Scientist: A histidine sits in a loop just ahead of the strand that our 83-residue minibinder pairs with. It belongs to the target, a FAS1-like dehydratase domain-containing protein from Alphaproteobacteria.

The target is: MRTRPVSYPVEKGRIAFFCDVVGETNPIHFDEAAARKAGFATIVAPPTFPMVIDLETTNAAKRLGFTPVFDLVRCDLRYLLHGTERYEYSGHLLAGDEITITHEVLGFEDKKGGALELCHLRASLTHAERGEVVAIRRTLVHRLA

The starting binder is: MKFAELEKDVEDFEDGPLTPENILYLIVAMHLAIQKLKVGLDIKEIRVFFLGEKGKIATVYNGEVVEVTKEEVEEVIKKFLKR

The predicted pose of the binder on its target:
Amino acid sequence: MRTRPVSYPVEKGRIAFFCDVVGETNPIHFDEAAARKAGFATIVAPPTFPMVIDLETTNAAKRLGFTPVFDLVRCDLRYLLHGTERYEYSGHLLAGDEITITHEVLGFEDKKGGALELCHLRASLTHAERGEVVAIRRTLVHRLA
Amino acid sequence: MKFAELEKDVEDFEDGPLTPENILYLIVAMHLAIQKLKVGLDIKEIRVFFLGEKGKIATVYNGEVVEVTKEEVEEVIKKFLKR
């Protein structure tokens, strides 16, 4: 099971706002000259920015009438818990990038004799020319009441 | 399954419901954890474990474990709101 792709323009203003919220002050996230001195082509997003993309594109998917990944797994969100995440980076997200995100259900696993159901998910953040920039593997925990 | 073996204590990692507020809280917690690792942007892989309370996150990088508390996350948010 896989979601329809959603596009996200990585904007420097969005990066700056996110950095302000989380208390990130490194000038490579705000200033092009600083980023270039550090070896990036332009302003670079921090490694946590993929979570922002995921959140915003989930909301965008709903507005477009696309099925979000949580509806594909048919879970009751009141009983769905966040378990673990694994971030794999193949490159950096830069201001001006156009990123496409797709989620895939990898599978389900029963624990505690069926009292818990684990749902394994993978998000792919892909650039048209550079390929997959970030992958996010998640395990959600569904308590079966 | 292989992922379940790597996460052999996954049933001990509980958090609250998946709400927008909890997700935003977790984003801040993860960012603080990465800053504590002091590895900059030279990161290939990060693993994140939720320790059963909002904002309490263990992050693993190259075998190093860093924890972030609810109080630490709340302090960052308070600083932002006072700007």

Colleague: That is target His82. Every structure and effect here is computed by a predictive model rather than measured.

Scientist: What about the binder mutant p.Glu7Asp + p.Ile27Leu + p.Phe50Ile? Glu7 has no stable partner, Ile27 meets target Phe18 and Met51, and Phe50 meets target His82.

Colleague: Predicted binding is unchanged, so the start remains the working design. Leu27 and Ile50 keep those partners, suggesting some freedom in hydrophobic shape.

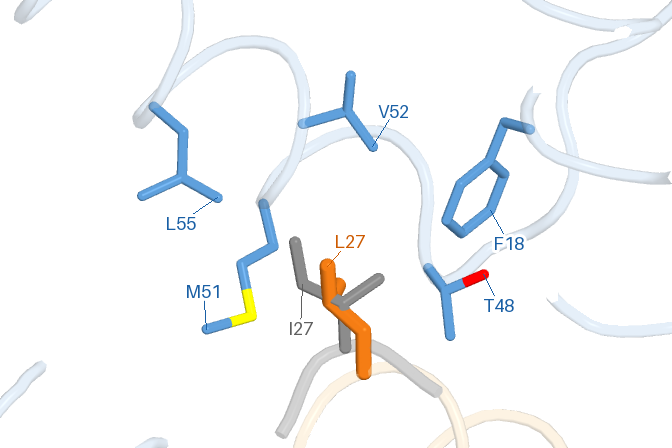
Binder p.Ile27Leu near target Phe18 and Met51, with the old side chain gray, the new orange and target residues blue. Dashes in these pictures mark polar contacts in a single prediction; the text counts only contacts that most of the models share.

Scientist: And p.Leu24Tyr + p.Ile43Gln? Leu24 lacks a steady contact, while loop residue Ile43 rests against target Pro47 and Tyr89.

Colleague: Computed binding goes down. Tyr24 reaches target Val21, but Gln43 only grazes target Tyr89. A polar amide probably suits those rings poorly.

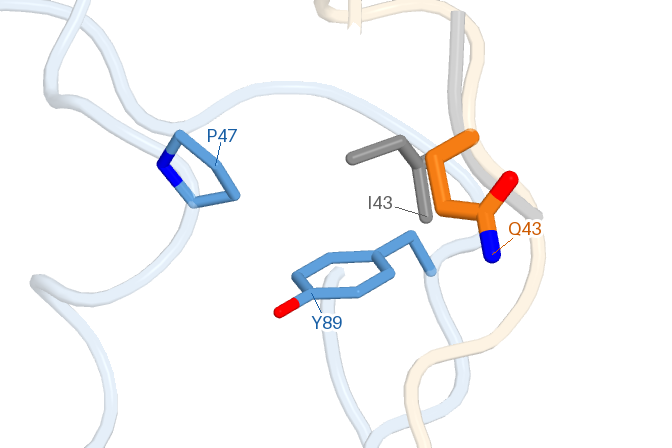
Binder p.Ile43Gln near target Pro47 and Tyr89.

Scientist: How about p.Glu11Trp + p.Asp15Gly + p.Ile23Lys? Glu11, in the first helix, touches target Lys112. Asp15 skims target Leu81 and His82, and Ile23 skims target Leu55.

Colleague: Predicted binding is improved, and this becomes the working design. Trp11 covers target Lys111, Leu118 and Thr139, and Lys23 leans on target Leu55. Binder Gly15 and Gly16 form backbone hydrogen bonds with target His82. Both the broad ring and glycine's flexibility may contribute.

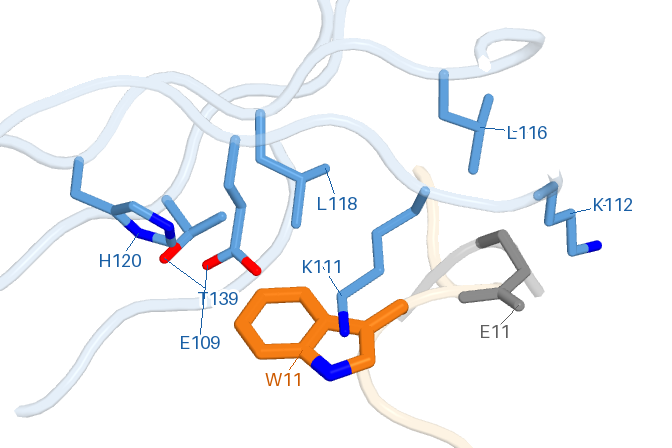
Binder p.Glu11Trp near target Lys111, Lys112, Leu118 and Thr139.

Scientist: What of p.Trp11Phe + p.Met30Arg + p.Lys44Arg + p.Glu45Ala? Trp11 sits as described. Met30 contacts target Thr48, Met51 and Tyr87, Lys44 pairs backbones with target Tyr89, and Glu45 salt-bridges target Arg86.

Colleague: This mutant is predicted to bind more weakly. Arg30 bridges to target Glu85, but packing against target Thr48, Tyr87 and Thr139 disappears, as does the Arg86 bridge. Those losses plausibly outweigh the new charge pair.

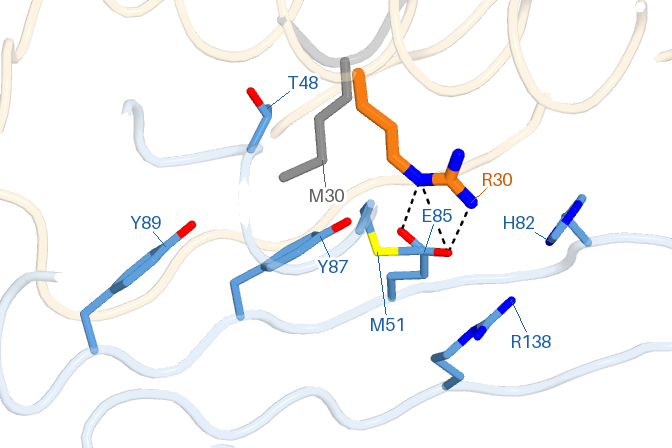
Binder p.Met30Arg near target Met51, Glu85 and Tyr87.

Scientist: And p.Ile34Leu + p.Gln35Lys + p.Lys44Glu + p.Ile46Val? In the second helix, Ile34 touches target Pro47 and Gln35 hydrogen-bonds to target Glu24. Lys44 and Ile46 pair backbones with target Tyr89 and Tyr87.

Colleague: Computed binding goes up, and all four edits enter the working design. The partners persist, with Lys35 now salt-bridging target Glu24. That attraction is a likely contributor, though no mutant isolates it.

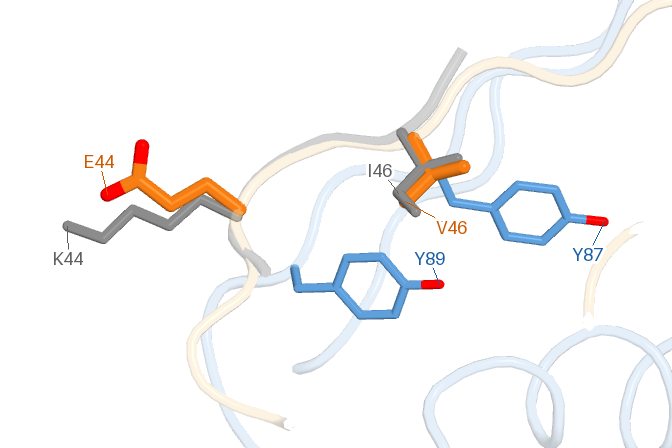
Binder p.Ile46Val + p.Lys44Glu near target Tyr87 and Tyr89.

Scientist: What about p.Leu26Phe + p.Ile43Met + p.Glu45Leu + p.Phe49Ala? Leu26 touches target Met51 and His82, and Ile43 target Pro47 and Tyr89. Glu45 holds target Arg86, and Phe49 target Thr84.

Colleague: Predicted binding is greatly reduced. The binder shifts, losing the Arg86 salt bridge, position 49's packing and Gly16's bond to target His82. Bulkier Phe26 or longer Met43 might displace it.

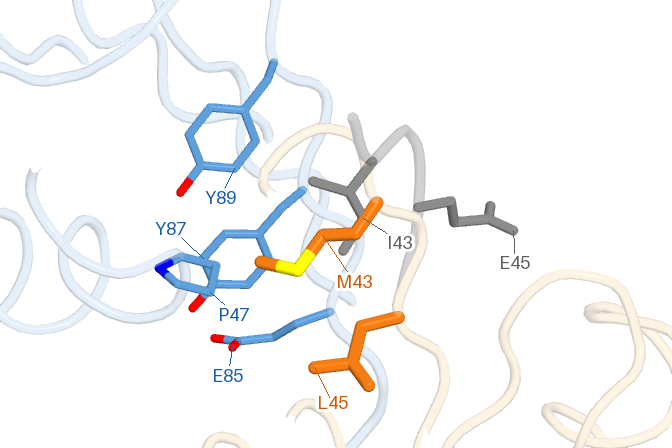
Binder p.Glu45Leu + p.Ile43Met near target Pro47, Tyr87 and Tyr89, with the old binder overlaid on the new pose.

Scientist: And p.Lys35Ile + p.Glu44Pro + p.Glu45Ala + p.Arg83Lys? Glu44 bonds to target Tyr89's backbone, while Lys35, Glu45 and Arg83 bridge to target Glu24, Arg86 and Asp20, respectively.

Colleague: The combination is predicted to be damaging. The backbone bond survives, but all three salt bridges vanish, which probably explains the cost.

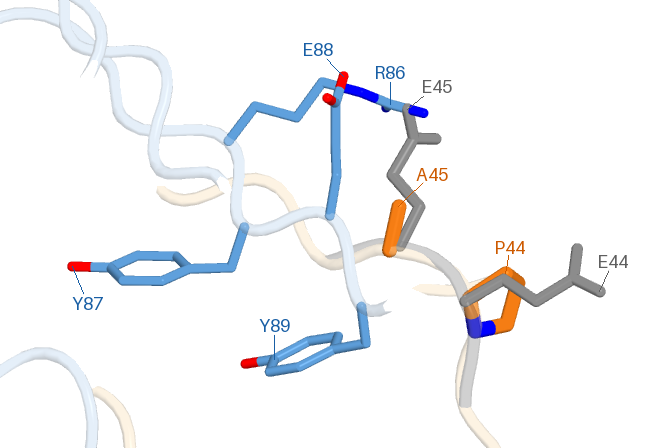
Binder p.Glu45Ala + p.Glu44Pro near target Arg86, Glu88 and Tyr89.

Scientist: How does p.Glu44Arg + p.Phe49Pro + p.Phe50Leu fare? Glu44 pairs with target Tyr89, Phe49 lies against target Thr84, and Phe50 engages target His82 and Gly83.

Colleague: It is less likely to bind, by the model. Arg44 and Leu50 retain their backbone bonds, but Pro49 hardly reaches target Thr84. Proline's constrained backbone may suit this strand poorly.

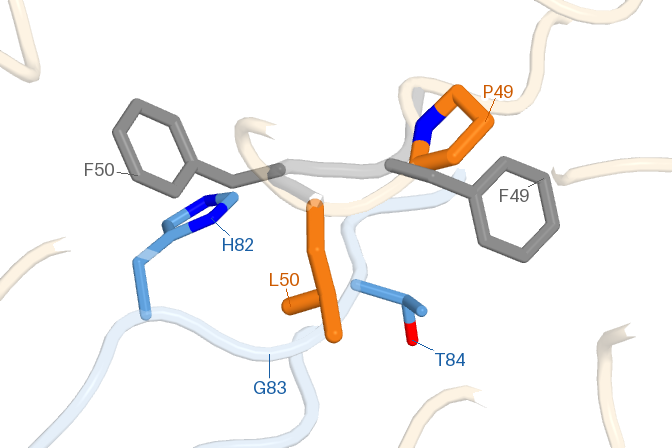
Binder p.Phe50Leu + p.Phe49Pro near target His82, Gly83 and Thr84.

Scientist: And p.Leu18Pro + p.Glu45Gln + p.Phe49Lys? Loop residue Leu18 nestles among target Phe70, Leu80 and His82, bonding to Leu80's backbone. Glu45 and Phe49 meet target Arg86 and Thr84.

Colleague: Computed binding goes down. Lys49 still touches target Thr84, but Pro18 loses the backbone bond and Gln45 trades the salt bridge for a hydrogen bond. Either could matter.

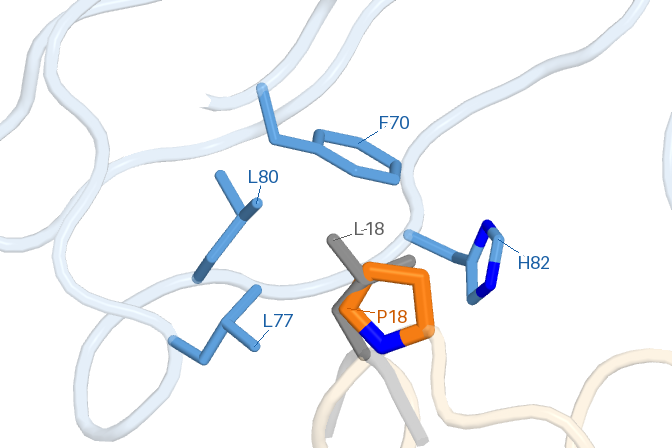
Binder p.Leu18Pro near target Phe70, Leu80 and His82.

Scientist: What about p.Lys23Glu + p.Leu41Tyr? Lys23 bridges to target Asp54, and loop residue Leu41 sits among target His29, Phe40, Val44 and Pro47.

Colleague: The pair is predicted to be tolerated, but isn't kept. Glu23 finds target Arg138, and Tyr41 retains much of the packing while hydrogen-bonding to target His29. Gains seem to balance losses.

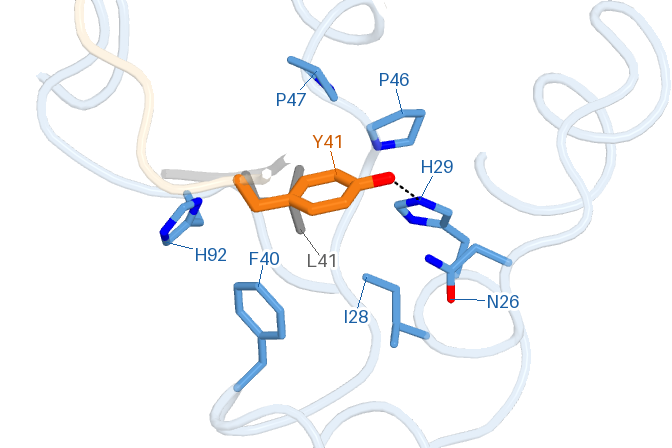
Binder p.Leu41Tyr near target Ile28, His29, Phe40 and Pro47.

Scientist: And p.Ile43Val + p.Phe80Tyr? Ile43 contacts target Pro47 and Tyr89. Phe80, in the third helix, covers target Phe17, Asp20 and Val21.

Colleague: Predicted binding is unchanged, and the working design stays. Val43 keeps both partners, and Tyr80 all but target Phe17, so these conservative swaps apparently preserve enough packing.

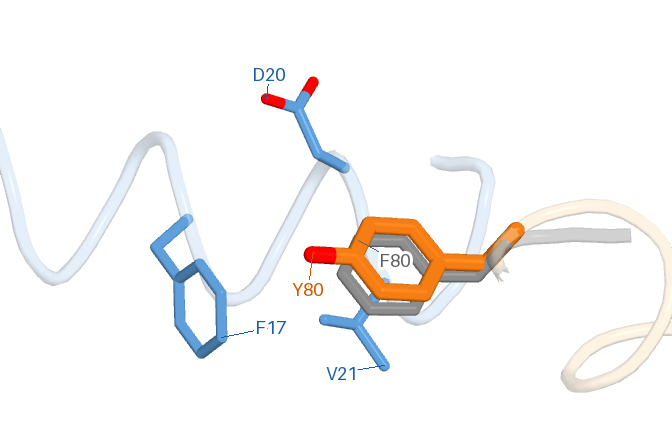
Binder p.Phe80Tyr near target Phe17, Asp20 and Val21.

Scientist: What of p.Leu41Arg + p.Glu44Asn + p.Val48Ser + p.Phe80Tyr? Strand residue Val48 pairs backbones with target Glu85 and touches target Tyr87. The others sit as before.

Colleague: Computed binding goes down sharply. Arg41 leaves target His29, Val44 and Pro47 for the backbone of target Ala38 and Gly39, and Ser48 releases target Tyr87. Since Tyr80 appears in a tolerated mutant, lost hydrophobic packing at 41 and 48 is the likelier cause.

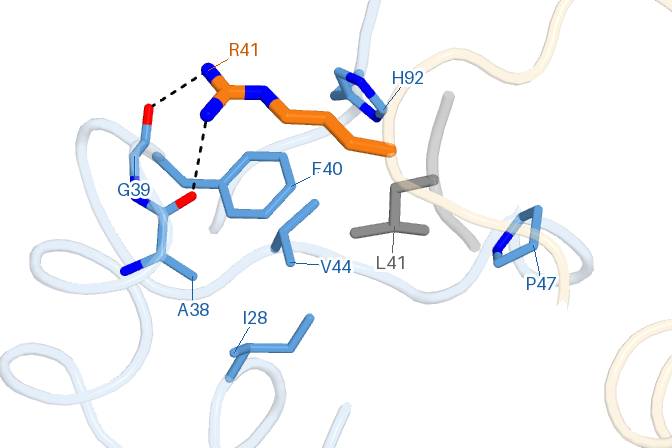
Binder p.Leu41Arg near target Ala38, Gly39 and Phe40.

Scientist: And p.Val46Ser + p.Val48Ser? These valines pair backbones with target Tyr87 and Glu85.

Colleague: The mutant is predicted to bind far more weakly. The strand pairing slips by one residue, with binder Arg47 and Phe49 taking over those bonds. Branched, hydrophobic valines probably hold the register better than serines.

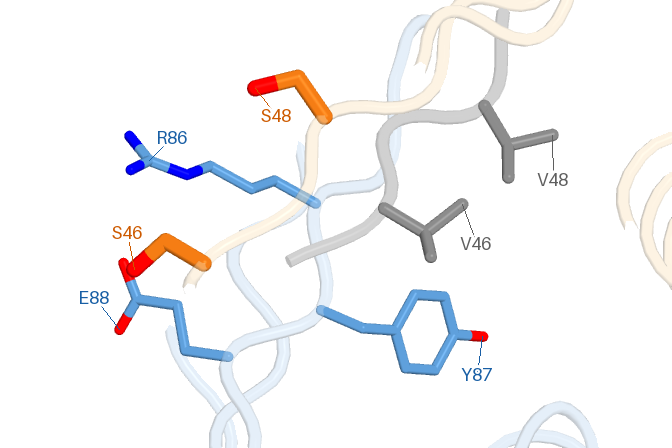
Binder p.Val46Ser + p.Val48Ser near target Arg86, Tyr87 and Glu88, with the old binder overlaid on the new pose.

Scientist: How about p.Glu14Pro + p.Leu18Ile? In the binder's loop, Glu14 just brushes target Leu81, while Leu18 engages target Phe70, Leu80 and His82.

Colleague: Predicted binding is greatly improved, making this the working design. Pro14 settles against target Leu81, Val141 and Arg143. Ile18 adds target Leu81 and Leu140 while losing the backbone bond, which therefore looks dispensable. Broader nonpolar contact and a stiffer loop may both help.

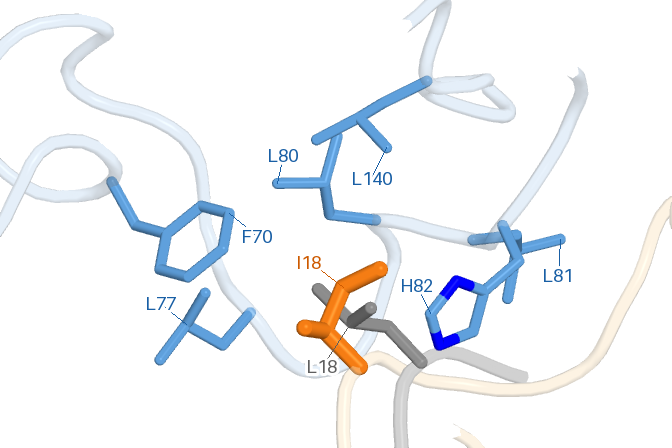
Binder p.Leu18Ile near target Phe70, Leu80, Leu81 and Leu140.

Scientist: And p.Pro20Trp + p.Met30Ser, in the second helix? Pro20 has no lasting contact, and Met30 meets target Thr48, Met51 and Tyr87.

Colleague: By the model, this is much less likely to bind. The binder cannot be placed reliably, so contacts offer no explanation. Serine might leave a cavity, or tryptophan might disturb the fold.

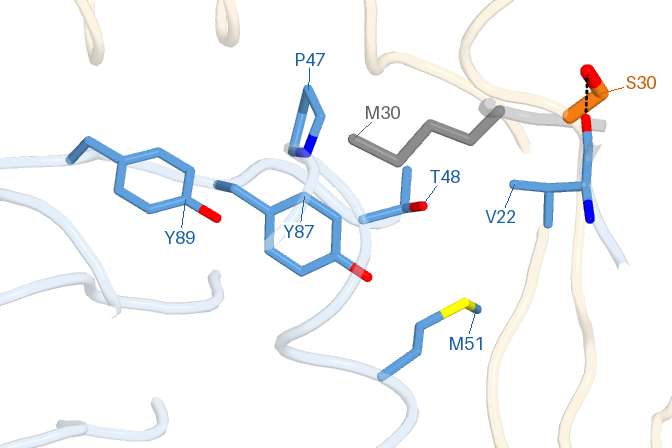
Binder p.Met30Ser near target Thr48, Met51 and Tyr87.

Scientist: What about p.Gly16Tyr + p.Ile27Asn + p.Glu45Asn? Gly16 bonds to target His82, Ile27 touches target Phe18 and Met51, and Glu45 bridges to target Arg86.

Colleague: Predicted binding is reduced. Tyr16 keeps the backbone bond. Asn27 hydrogen-bonds to target Thr48 but puts an amide against hydrophobic neighbors, and Asn45 loses the salt bridge. Either may be costly.

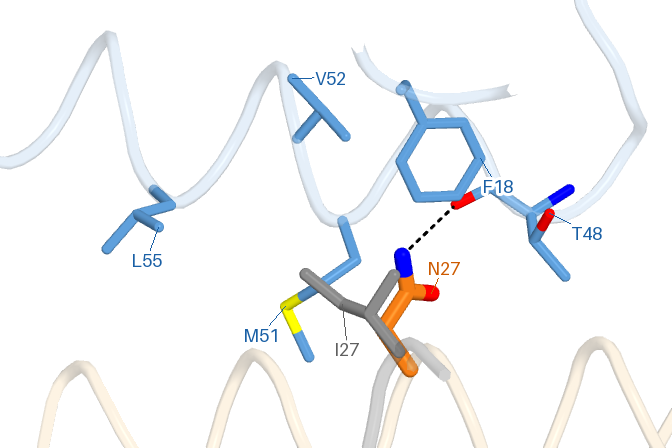
Binder p.Ile27Asn near target Phe18, Thr48 and Met51.

Scientist: Which design is best overall?

Colleague: The working design carrying p.Glu11Trp + p.Glu14Pro + p.Asp15Gly + p.Leu18Ile + p.Ile23Lys + p.Ile34Leu + p.Gln35Lys + p.Lys44Glu + p.Ile46Val. It is predicted to bind far more tightly than the start, with a confidently modelled interface.

Its sequence is: MKFAELEKDVWDFPGGPITPENKLYLIVAMHLALKKLKVGLDIEEVRVFFLGEKGKIATVYNGEVVEVTKEEVEEVIKKFLKR

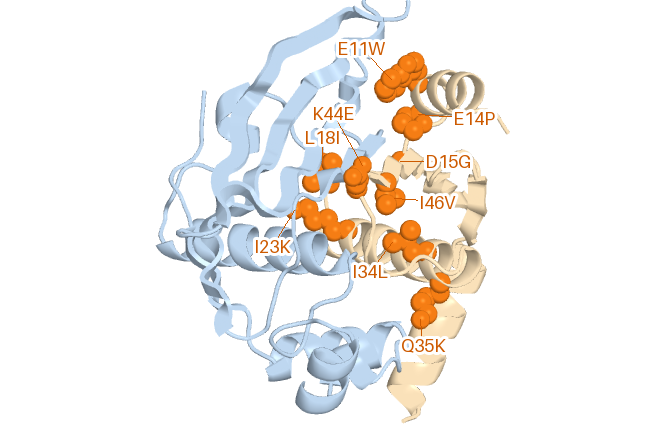
The final complex, with the target pale blue, the binder pale orange and side chains changed from the start as orange spheres.

Scientist: What does this target want from a binder?

Colleague: Edits come in groups, so individual preferences are inferences. The predictions favor a large aromatic at binder position 11, Pro14 and Ile18 around target Leu81, and a glycine-rich loop bonding to target His82. They also favor hydrophobic side chains at binder positions 27, 30, 41 and 43, valines at 46 and 48, Lys35 opposite target Glu24, and Glu45 opposite target Arg86. They disfavor polar replacements at those hydrophobic positions, proline within the strand, and removing position 45's negative charge.